Design review of a minibinder against acyl-coenzyme A thioesterase THEM4

Target, THEM4 from Vibrionales: MLIQRPENHLSCVICGEKKSDNELGLTFNVEKEGVVSTTFTPTNVVQGYQGVMHGGMICSLLDSAMTNCLFSLGVHAMTADLNVRFIHPVPLDQPITILGEFIQQRRGIYQLSSSLTHLGVKLATATAKFVVPKS

Starting binder, 63 residues: SEIERVVLDRKETKGGATVTIRGYDKDDDLILTVTVTADKDFPFFNLVKNFDFPAPRFLFFFS

Predicted complex (target, then binder):
Amino acid sequence: MLIQRPENHLSCVICGEKKSDNELGLTFNVEKEGVVSTTFTPTNVVQGYQGVMHGGMICSLLDSAMTNCLFSLGVHAMTADLNVRFIHPVPLDQPITILGEFIQQRRGIYQLSSSLTHLGVKLATATAKFVVPKS
Amino acid sequence: SEIERVVLDRKETKGGATVTIRGYDKDDDLILTVTVTADKDFPFFNLVKNFDFPAPRFLFFFS
């Protein structure tokens, strides 16, 4: 299933077109309605401490998965509240999977969750609330 | 609305630490909250405890 991103999101560091080593160029795949994922092998471009991913990049990946999940549902909303839990360090040079899942919507507030896994083990998780901008 | 001001709050809790980052617009309305949490036995706990993002650059990564 094709995820269409809004015009103002085409240059995203995470899922925008990769034009250099500074962008990841990730493509999220629709696993089922309301669930998207991507798998990639991070390199030292996103390194924090030696051999592990920078915490800010972990947060950005988790947010991007939820944002792309909303795109897959035709929803263009902005992150208003993001809660991230670091469980284990995220290694470089190993494949990781970032999954985003729709949970519920109430009165224009969208609740989603996401996870970052390696070998089936969650290394970090997030929950978030997104809001659709009013005119 | 764009974020004009960023405020960080760092708290150590029972068994862990939390960093909360709040972004406010030009009218001082809170428009973004990011909370990062880790347990004390997380190997890089001190990095999470002292979590510091370049405020404008970090906030551009969120939708």
């Amino acid at each position: 299933m094709l995820i269409q991103r809004p015009e103002n999101h085409l240059s995203c560091v995470i899922c925008g077109e990769k034009k250099s080593d500074n962008e990841l160029g990730l493509t999220f795949n629709v696993e089922k309605e309301g669930v998207v994922s991507t798998t990639f092998t991070p390199t030292n471009v996103v390194q924090g401490y030696q051999g592990v991913m920078h915490g800010g990049m972990i947060c950005s990946l988790l947010d991007s998965a939820m944002t792309n999940c909303l795109f897959s549902l035709g929803v263009h909303a902005m992150t208003a509240d993001l809660n991230v839990r670091f469980i284990h360090p995220v290694p470089l040079d190993q494949p990781i999977t970032i999954l985003g899942e729709f949970i519920q919507q109430r009165r224009g507030i969208y609740q989603l969750s996401s996870s970052l896994t390696h070998l089936g083990v969650k290394l970090a998780t997030a929950t978030a609330k997104f809001v659709v901008p009013k005119s | 609305s764009e974020i004009e001001r960023v405020v960080l709050d760092r708290k150590e809790t029972k068994g862990g630490a939390t960093v909360t980052i709040r972004g406010y617009d030009k009218d001082d309305d809170l428009i973004l909250t990011v909370t990062v949490t880790a347990d004390k036995d997380f190997p890089f706990f001190n990095l999470v405890k002292n979590f510091d993002f370049p405020a404008p650059r970090f906030l551009f990564f969120f939708s």

The site centred on an exposed target strand, Thr79 to Phe86, beside a helix running from Gly55 to Thr67. The binder's third strand paired with that strand through backbone hydrogen bonds, while its helices and loops covered the neighbouring surface. All complexes were modelled, and the outcomes were predictions from them, not measurements.

Each design was made from the baseline, the best sequence so far. Residues belong to the binder unless marked as the target's.

1. I31L, V34I, F44Q and F62L came first. Ile31 grazed the target strand, Val34 met target Leu82, Phe44 touched target Tyr49, Val52 and Pro89, and Phe62 covered target Cys59, Asp63 and Leu82. The variant's predicted affinity was maintained, and the baseline stayed. Gln44 moved onto target Phe86, possibly offsetting the packing that Leu62 lost.

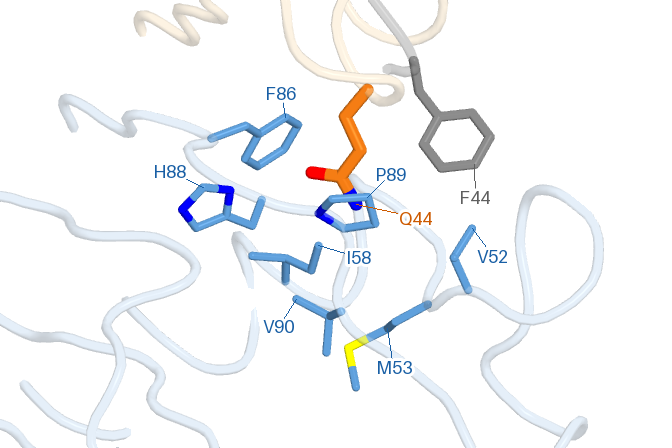
F44Q near target Val52, Phe86 and Pro89, with the old side chain gray, the new orange and target residues blue. The close-ups each come from a single predicted structure, whose polar contacts are dashed; only those that persist from model to model count as bonds in the text.

2. V34L, F51E, F58M and F62K altered Val34 and Phe62, both on target Leu82, Phe51 on target Gly55, and Phe58 near target Cys59. Swapped into the baseline, they impaired modelled binding. The binder shifted and only Leu34 of the four kept contact, suggesting that charges suited this largely nonpolar surface poorly.

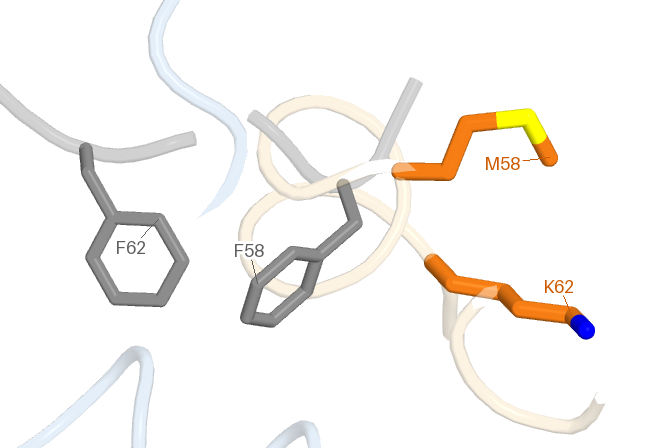
F62K and F58M, with the old binder laid onto the new pose.

3. L32Y, T33K, L47I and F61L changed Leu32 and Thr33 along the paired strand, Leu47 on target Tyr49, and Phe61 on target Val13 and Ser60. The expected effect was much weaker binding. Lys33 gained a salt bridge to target Asp81, but the binder shifted, the other three positions lost packing, and Ser63 lost hydrogen bonds. Those losses probably outweighed the charge pair.

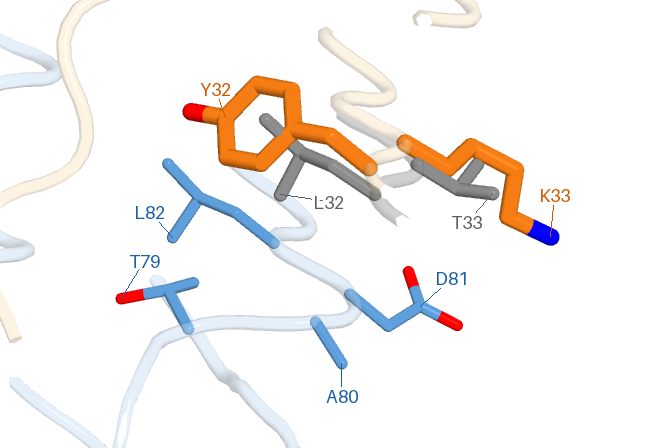
T33K and L32Y beside target Thr79 to Leu82.

4. I31L, F42H, F44N and S63H replaced peripheral Ile31, Phe42 and Phe44 around target Pro89, and Ser63, hydrogen-bonded to target Asp63, Thr67 and Thr79. Computed affinity was maintained, and the mutations were not kept. His42 added a hydrogen bond to target His88's backbone, while His63 held only target Asp63, so gains and losses may have cancelled.

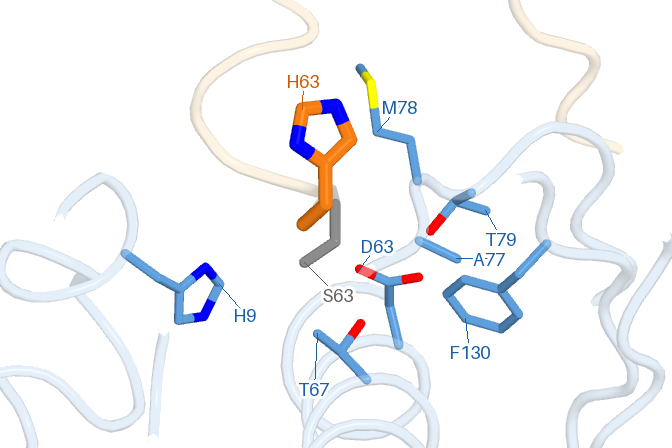
S63H among target His9, Asp63, Thr67 and Thr79.

5. T37Y and L47W enlarged Thr37, backbone-paired with target Val84 and Phe86, and Leu47, on target Tyr49. Together they boosted predicted binding and became the baseline. Tyr37 kept the pairing and lay against target Arg85, while Trp47 additionally reached target Gly55 and Phe86. The rings probably buried more surface without disturbing the strand.

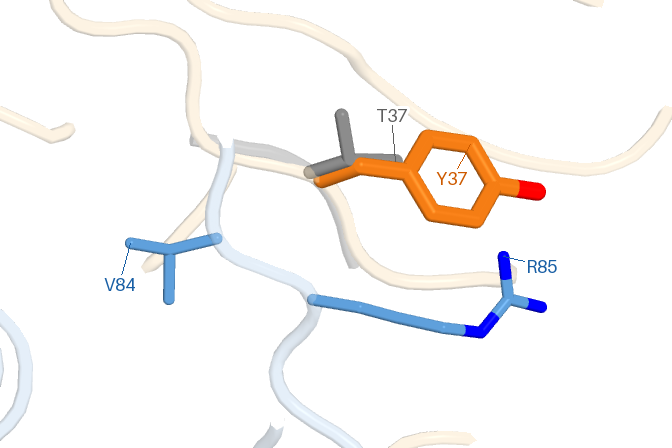
T37Y beside target Val84 and Arg85.

6. L32R, V36L, F42N and S63H changed Leu32 on target Thr79 and Ala80, Val36 and Phe42 on target Phe86, and Ser63 on target Thr67. Binding was expected to be stronger, and all four were carried forward. Arg32 and Asn42 hydrogen-bonded to the target backbone, Leu36 added target Val84, and His63 bonded to target His9, Asp63, Thr67 and Thr79. This wider polar network plausibly helped, although no mutation was isolated.

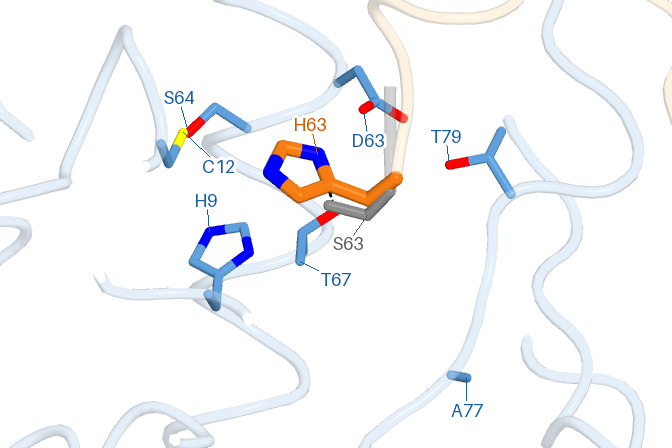
S63H among target His9, Asp63, Ser64 and Thr67.

7. V48L and F58Y altered Val48 on target Phe86 and Phe58 on target Cys59. The variant's modelled affinity held level, leaving the baseline in place. Leu48 preserved the nonpolar contact, while Tyr58 disengaged, suggesting that its position contributed little.

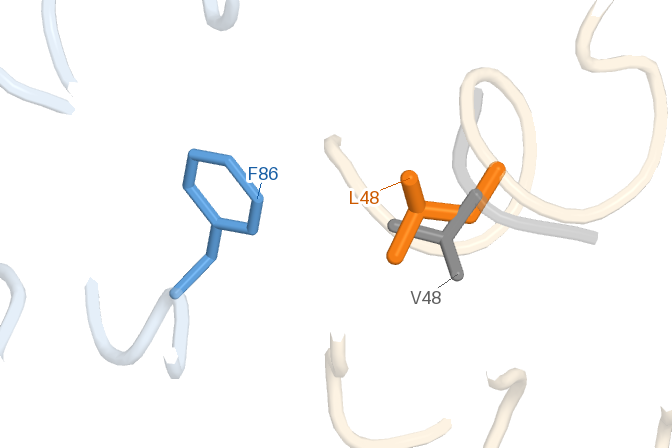
V48L beside target Phe86.

8. Y37Q and F44H replaced Tyr37 on target Arg85 and Phe44, now on target Val52, Gly55, Ile58 and Phe86. The pair did not appreciably alter predicted binding and was set aside. Gln37 retained tyrosine's contacts and His44 still met target Ile58 and Phe86, so polar side chains apparently could serve at both positions.

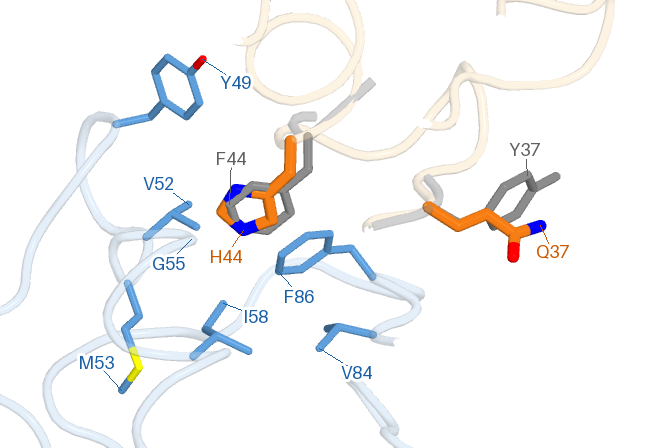
F44H and Y37Q with target Ile58, Val84 and Phe86.

9. A38N and N42Y changed Ala38, which grazed target Phe86, and Asn42, bonded to the backbone of target Phe86 and Ile87. The computed effect was weaker binding. Tyr42 spread over target Phe86 to Pro89 without those bonds, and Phe44 lost packing. The ring may have been a poor exchange, though Asn38 could also have contributed.

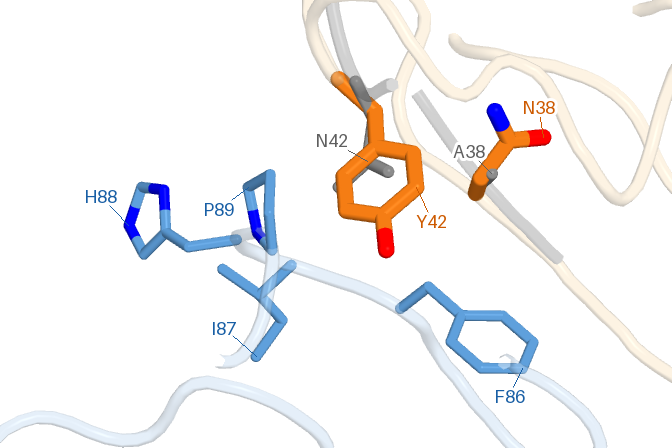
N42Y and A38N beside target Phe86 to Pro89.

10. R32Q, A38E, F61Q and F62D replaced Arg32, bonded to target Thr79, the lightly engaged Ala38 and Phe61, and Phe62 on target Cys59, Asp63 and Leu82. Predicted affinity decreased sharply. No reliable complex emerged, leaving the contacts unknown, but a carboxylate near target Asp63 could have replaced packing with repulsion.

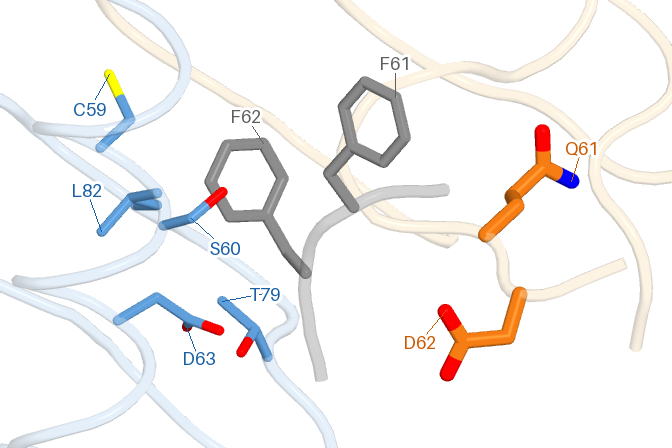
F62D and F61Q laid onto the earlier pose, near target Cys59, Ser60, Asp63 and Leu82.

11. V34Y and F58H changed Val34 on target Leu82 and Phe58 on target Cys59. In the baseline, they greatly impaired modelled binding. Tyr34 still met target Leu82, but His58 disengaged and Leu36 left target Phe86. Tyrosine may have crowded the interface, although these contacts did not explain so large a drop.

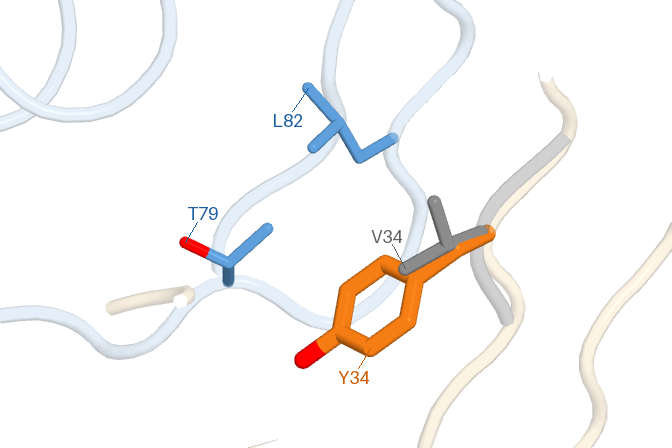
V34Y beside target Thr79 and Leu82.

12. L36I, P43V, F58L and F62Y altered Leu36 on target Val84 and Phe86, Pro43 on target Pro89, and both phenylalanines on target Cys59. Binding was expected to weaken. The first three positions kept their partners, whereas Tyr62 lost contact and His63 stopped packing against target Thr67. The added hydroxyl perhaps fitted poorly where phenylalanine had sat.

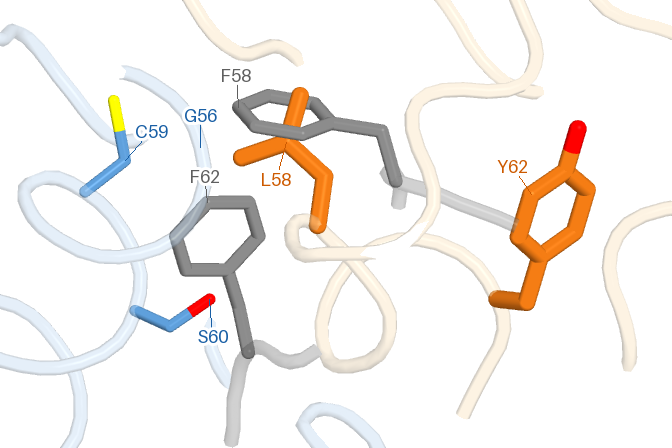
F62Y and F58L near target Gly56, Cys59 and Ser60, with the old binder laid onto the new pose.

13. D39L and F58I replaced Asp39, salt-bridged to target Arg85, and Phe58 on target Cys59. The variant's computed affinity decreased. Leu39 only brushed target Phe86, and Ile58 made no lasting contact. Either the missing charge or a β-branched residue in the binder's helix could have been responsible.

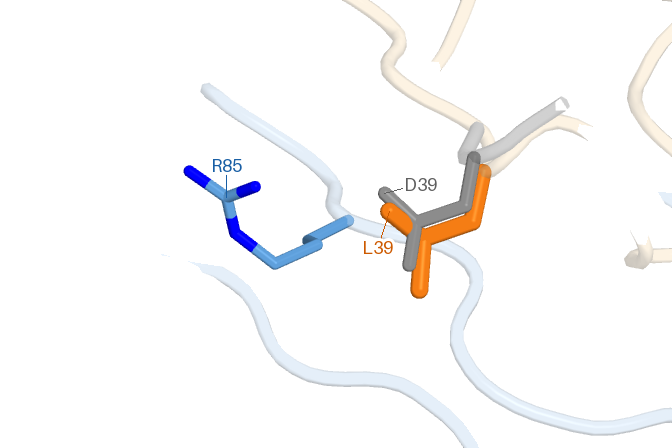
D39L beside target Arg85.

14. T35E, D39T, N42L and W47N changed strand-paired Thr35, Asp39 on target Arg85, and Asn42 and Trp47 around target Phe86. Swapped in together, they severely impaired predicted binding. The binder could not be placed with confidence, plausibly because polar anchors and a large aromatic surface went at once.

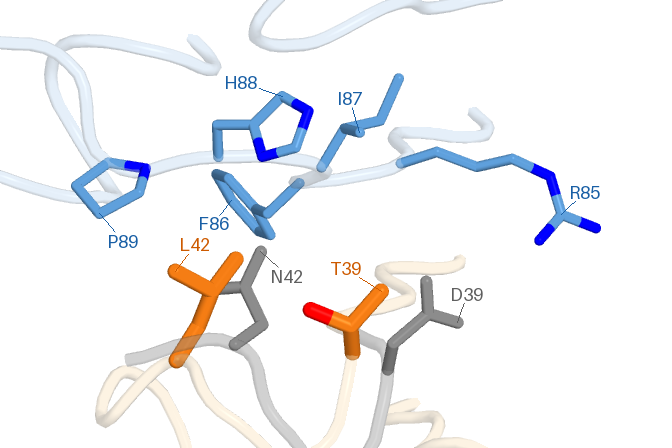
N42L and D39T near target Arg85 to Pro89.

15. R32N, T33V, Y37V and W47H altered Arg32 on target Thr79, strand-paired Thr33, Tyr37 on target Arg85, and Trp47 on target Tyr49, Gly55 and Phe86. The expected effect was much weaker binding. Again no dependable complex emerged. Losing Trp47, as in design 14, was a possible but unproven cause.

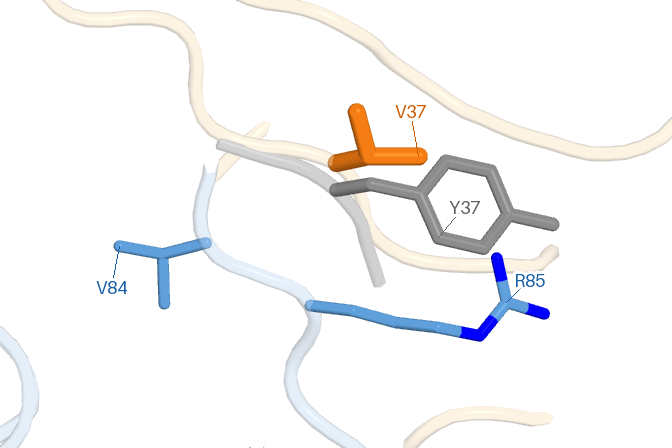
Y37V beside target Val84 and Arg85.

16. I31V and V48R replaced Ile31, at the fringe of target Thr79 and Ala80, and Val48 on target Phe86. Modelled affinity decreased steeply. Val31 remained peripheral, while Arg48 found no stable partner. A long, charged side chain in a nonpolar position seemed the likelier cause.

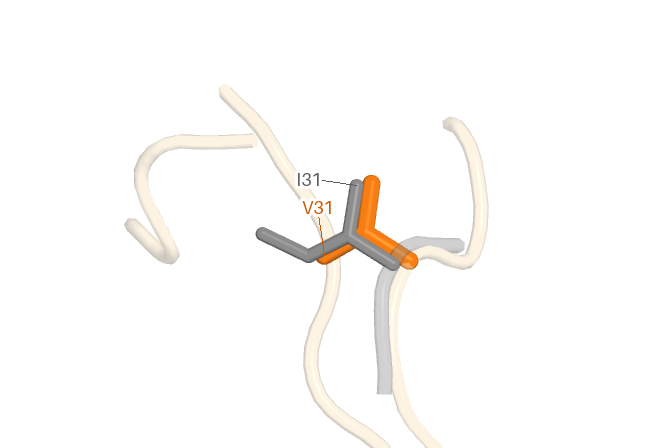
The binder's I31V mutation in close-up.

17. A38V and F62N changed Ala38 near target Phe86 and Phe62 on target Cys59, Asp63 and Leu82. Introduced into the baseline, they impaired computed binding. Val38 gained packing against target Phe86, but Asn62 touched only target His9, against which His63 no longer packed. Vacating phenylalanine's patch for a polar contact probably contributed.

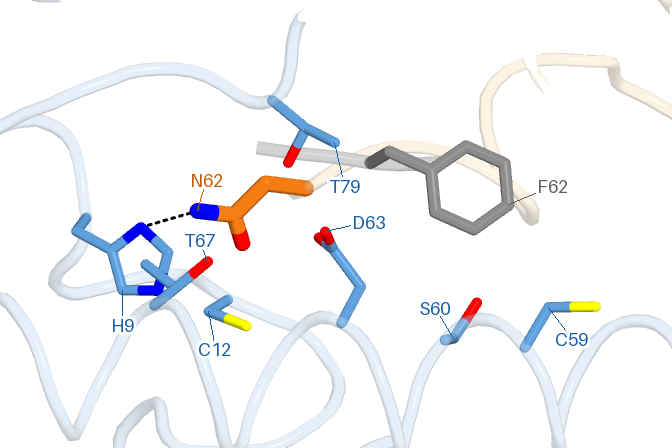
F62N among target His9, Cys59 and Asp63.

18. T33S and F44N altered Thr33, backbone-paired with target Ala80 and Leu82, and Phe44 on target Val52, Gly55, Ile58 and Phe86. The predicted effect was stronger binding, and both were kept. Ser33 preserved the pairing, Asn44 hydrogen-bonded to target Gly55's backbone, and Trp47 gained target His54 and Gly56, although Asp39 lost its salt bridge. Since F44N had appeared in design 4 without a gain, any benefit may have depended on neighbours such as Trp47.

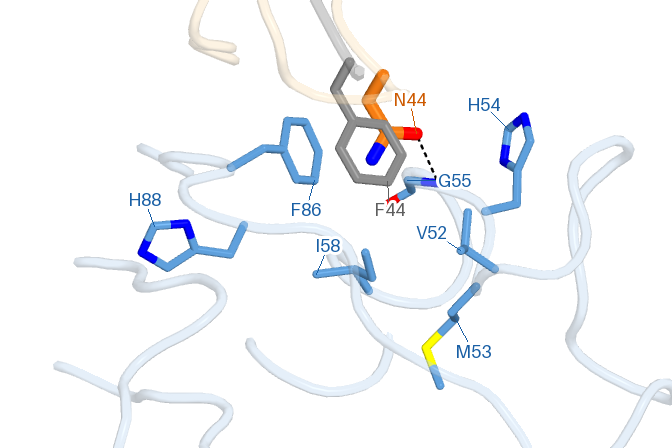
F44N near target Val52, His54, Gly55 and Phe86.

Design 18 was the best overall, with a confidently modelled interface and far better predicted binding than the start. It carried L32R, T33S, V36L, T37Y, F42N, F44N, L47W and S63H.

Final binder: SEIERVVLDRKETKGGATVTIRGYDKDDDLIRSVTLYADKDNPNFNWVKNFDFPAPRFLFFFH

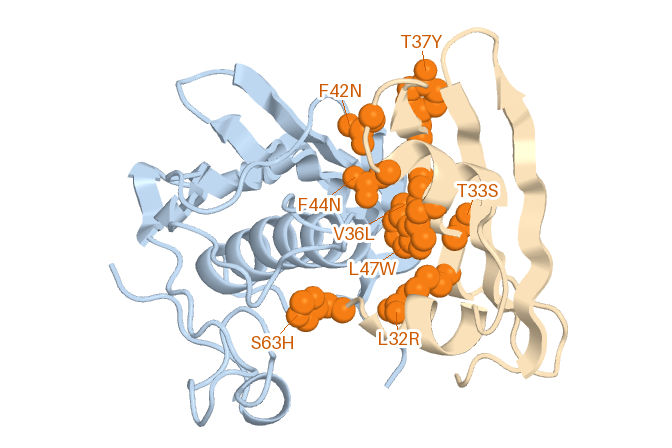
The final complex, with the target pale blue, the binder pale orange and side chains that differ from the start as orange spheres.

The predictions favored a strand pairing through binder positions 33, 35 and 37 with target Ala80 to Phe86, with aliphatic side chains at 34 and 36, and tyrosine or glutamine at 37 against target Arg85. Around target Phe86 and Gly55, they favored Trp47 and valine or leucine at 48, alongside asparagines at 42 and 44 able to reach the target backbone. At the other end, they favored Phe62 over target Cys59 and Leu82, and His63 among target His9, Asp63 and Thr67.

They disfavored designs with polar or charged residues at 62, where only leucine was tolerated as a substitute, and those with tyrosine at 34, arginine at 48 or smaller polar residues at 47. Neither the Phe58 contact nor the Asp39 salt bridge appeared essential. Because every design combined mutations, these preferences for single positions remained inferences.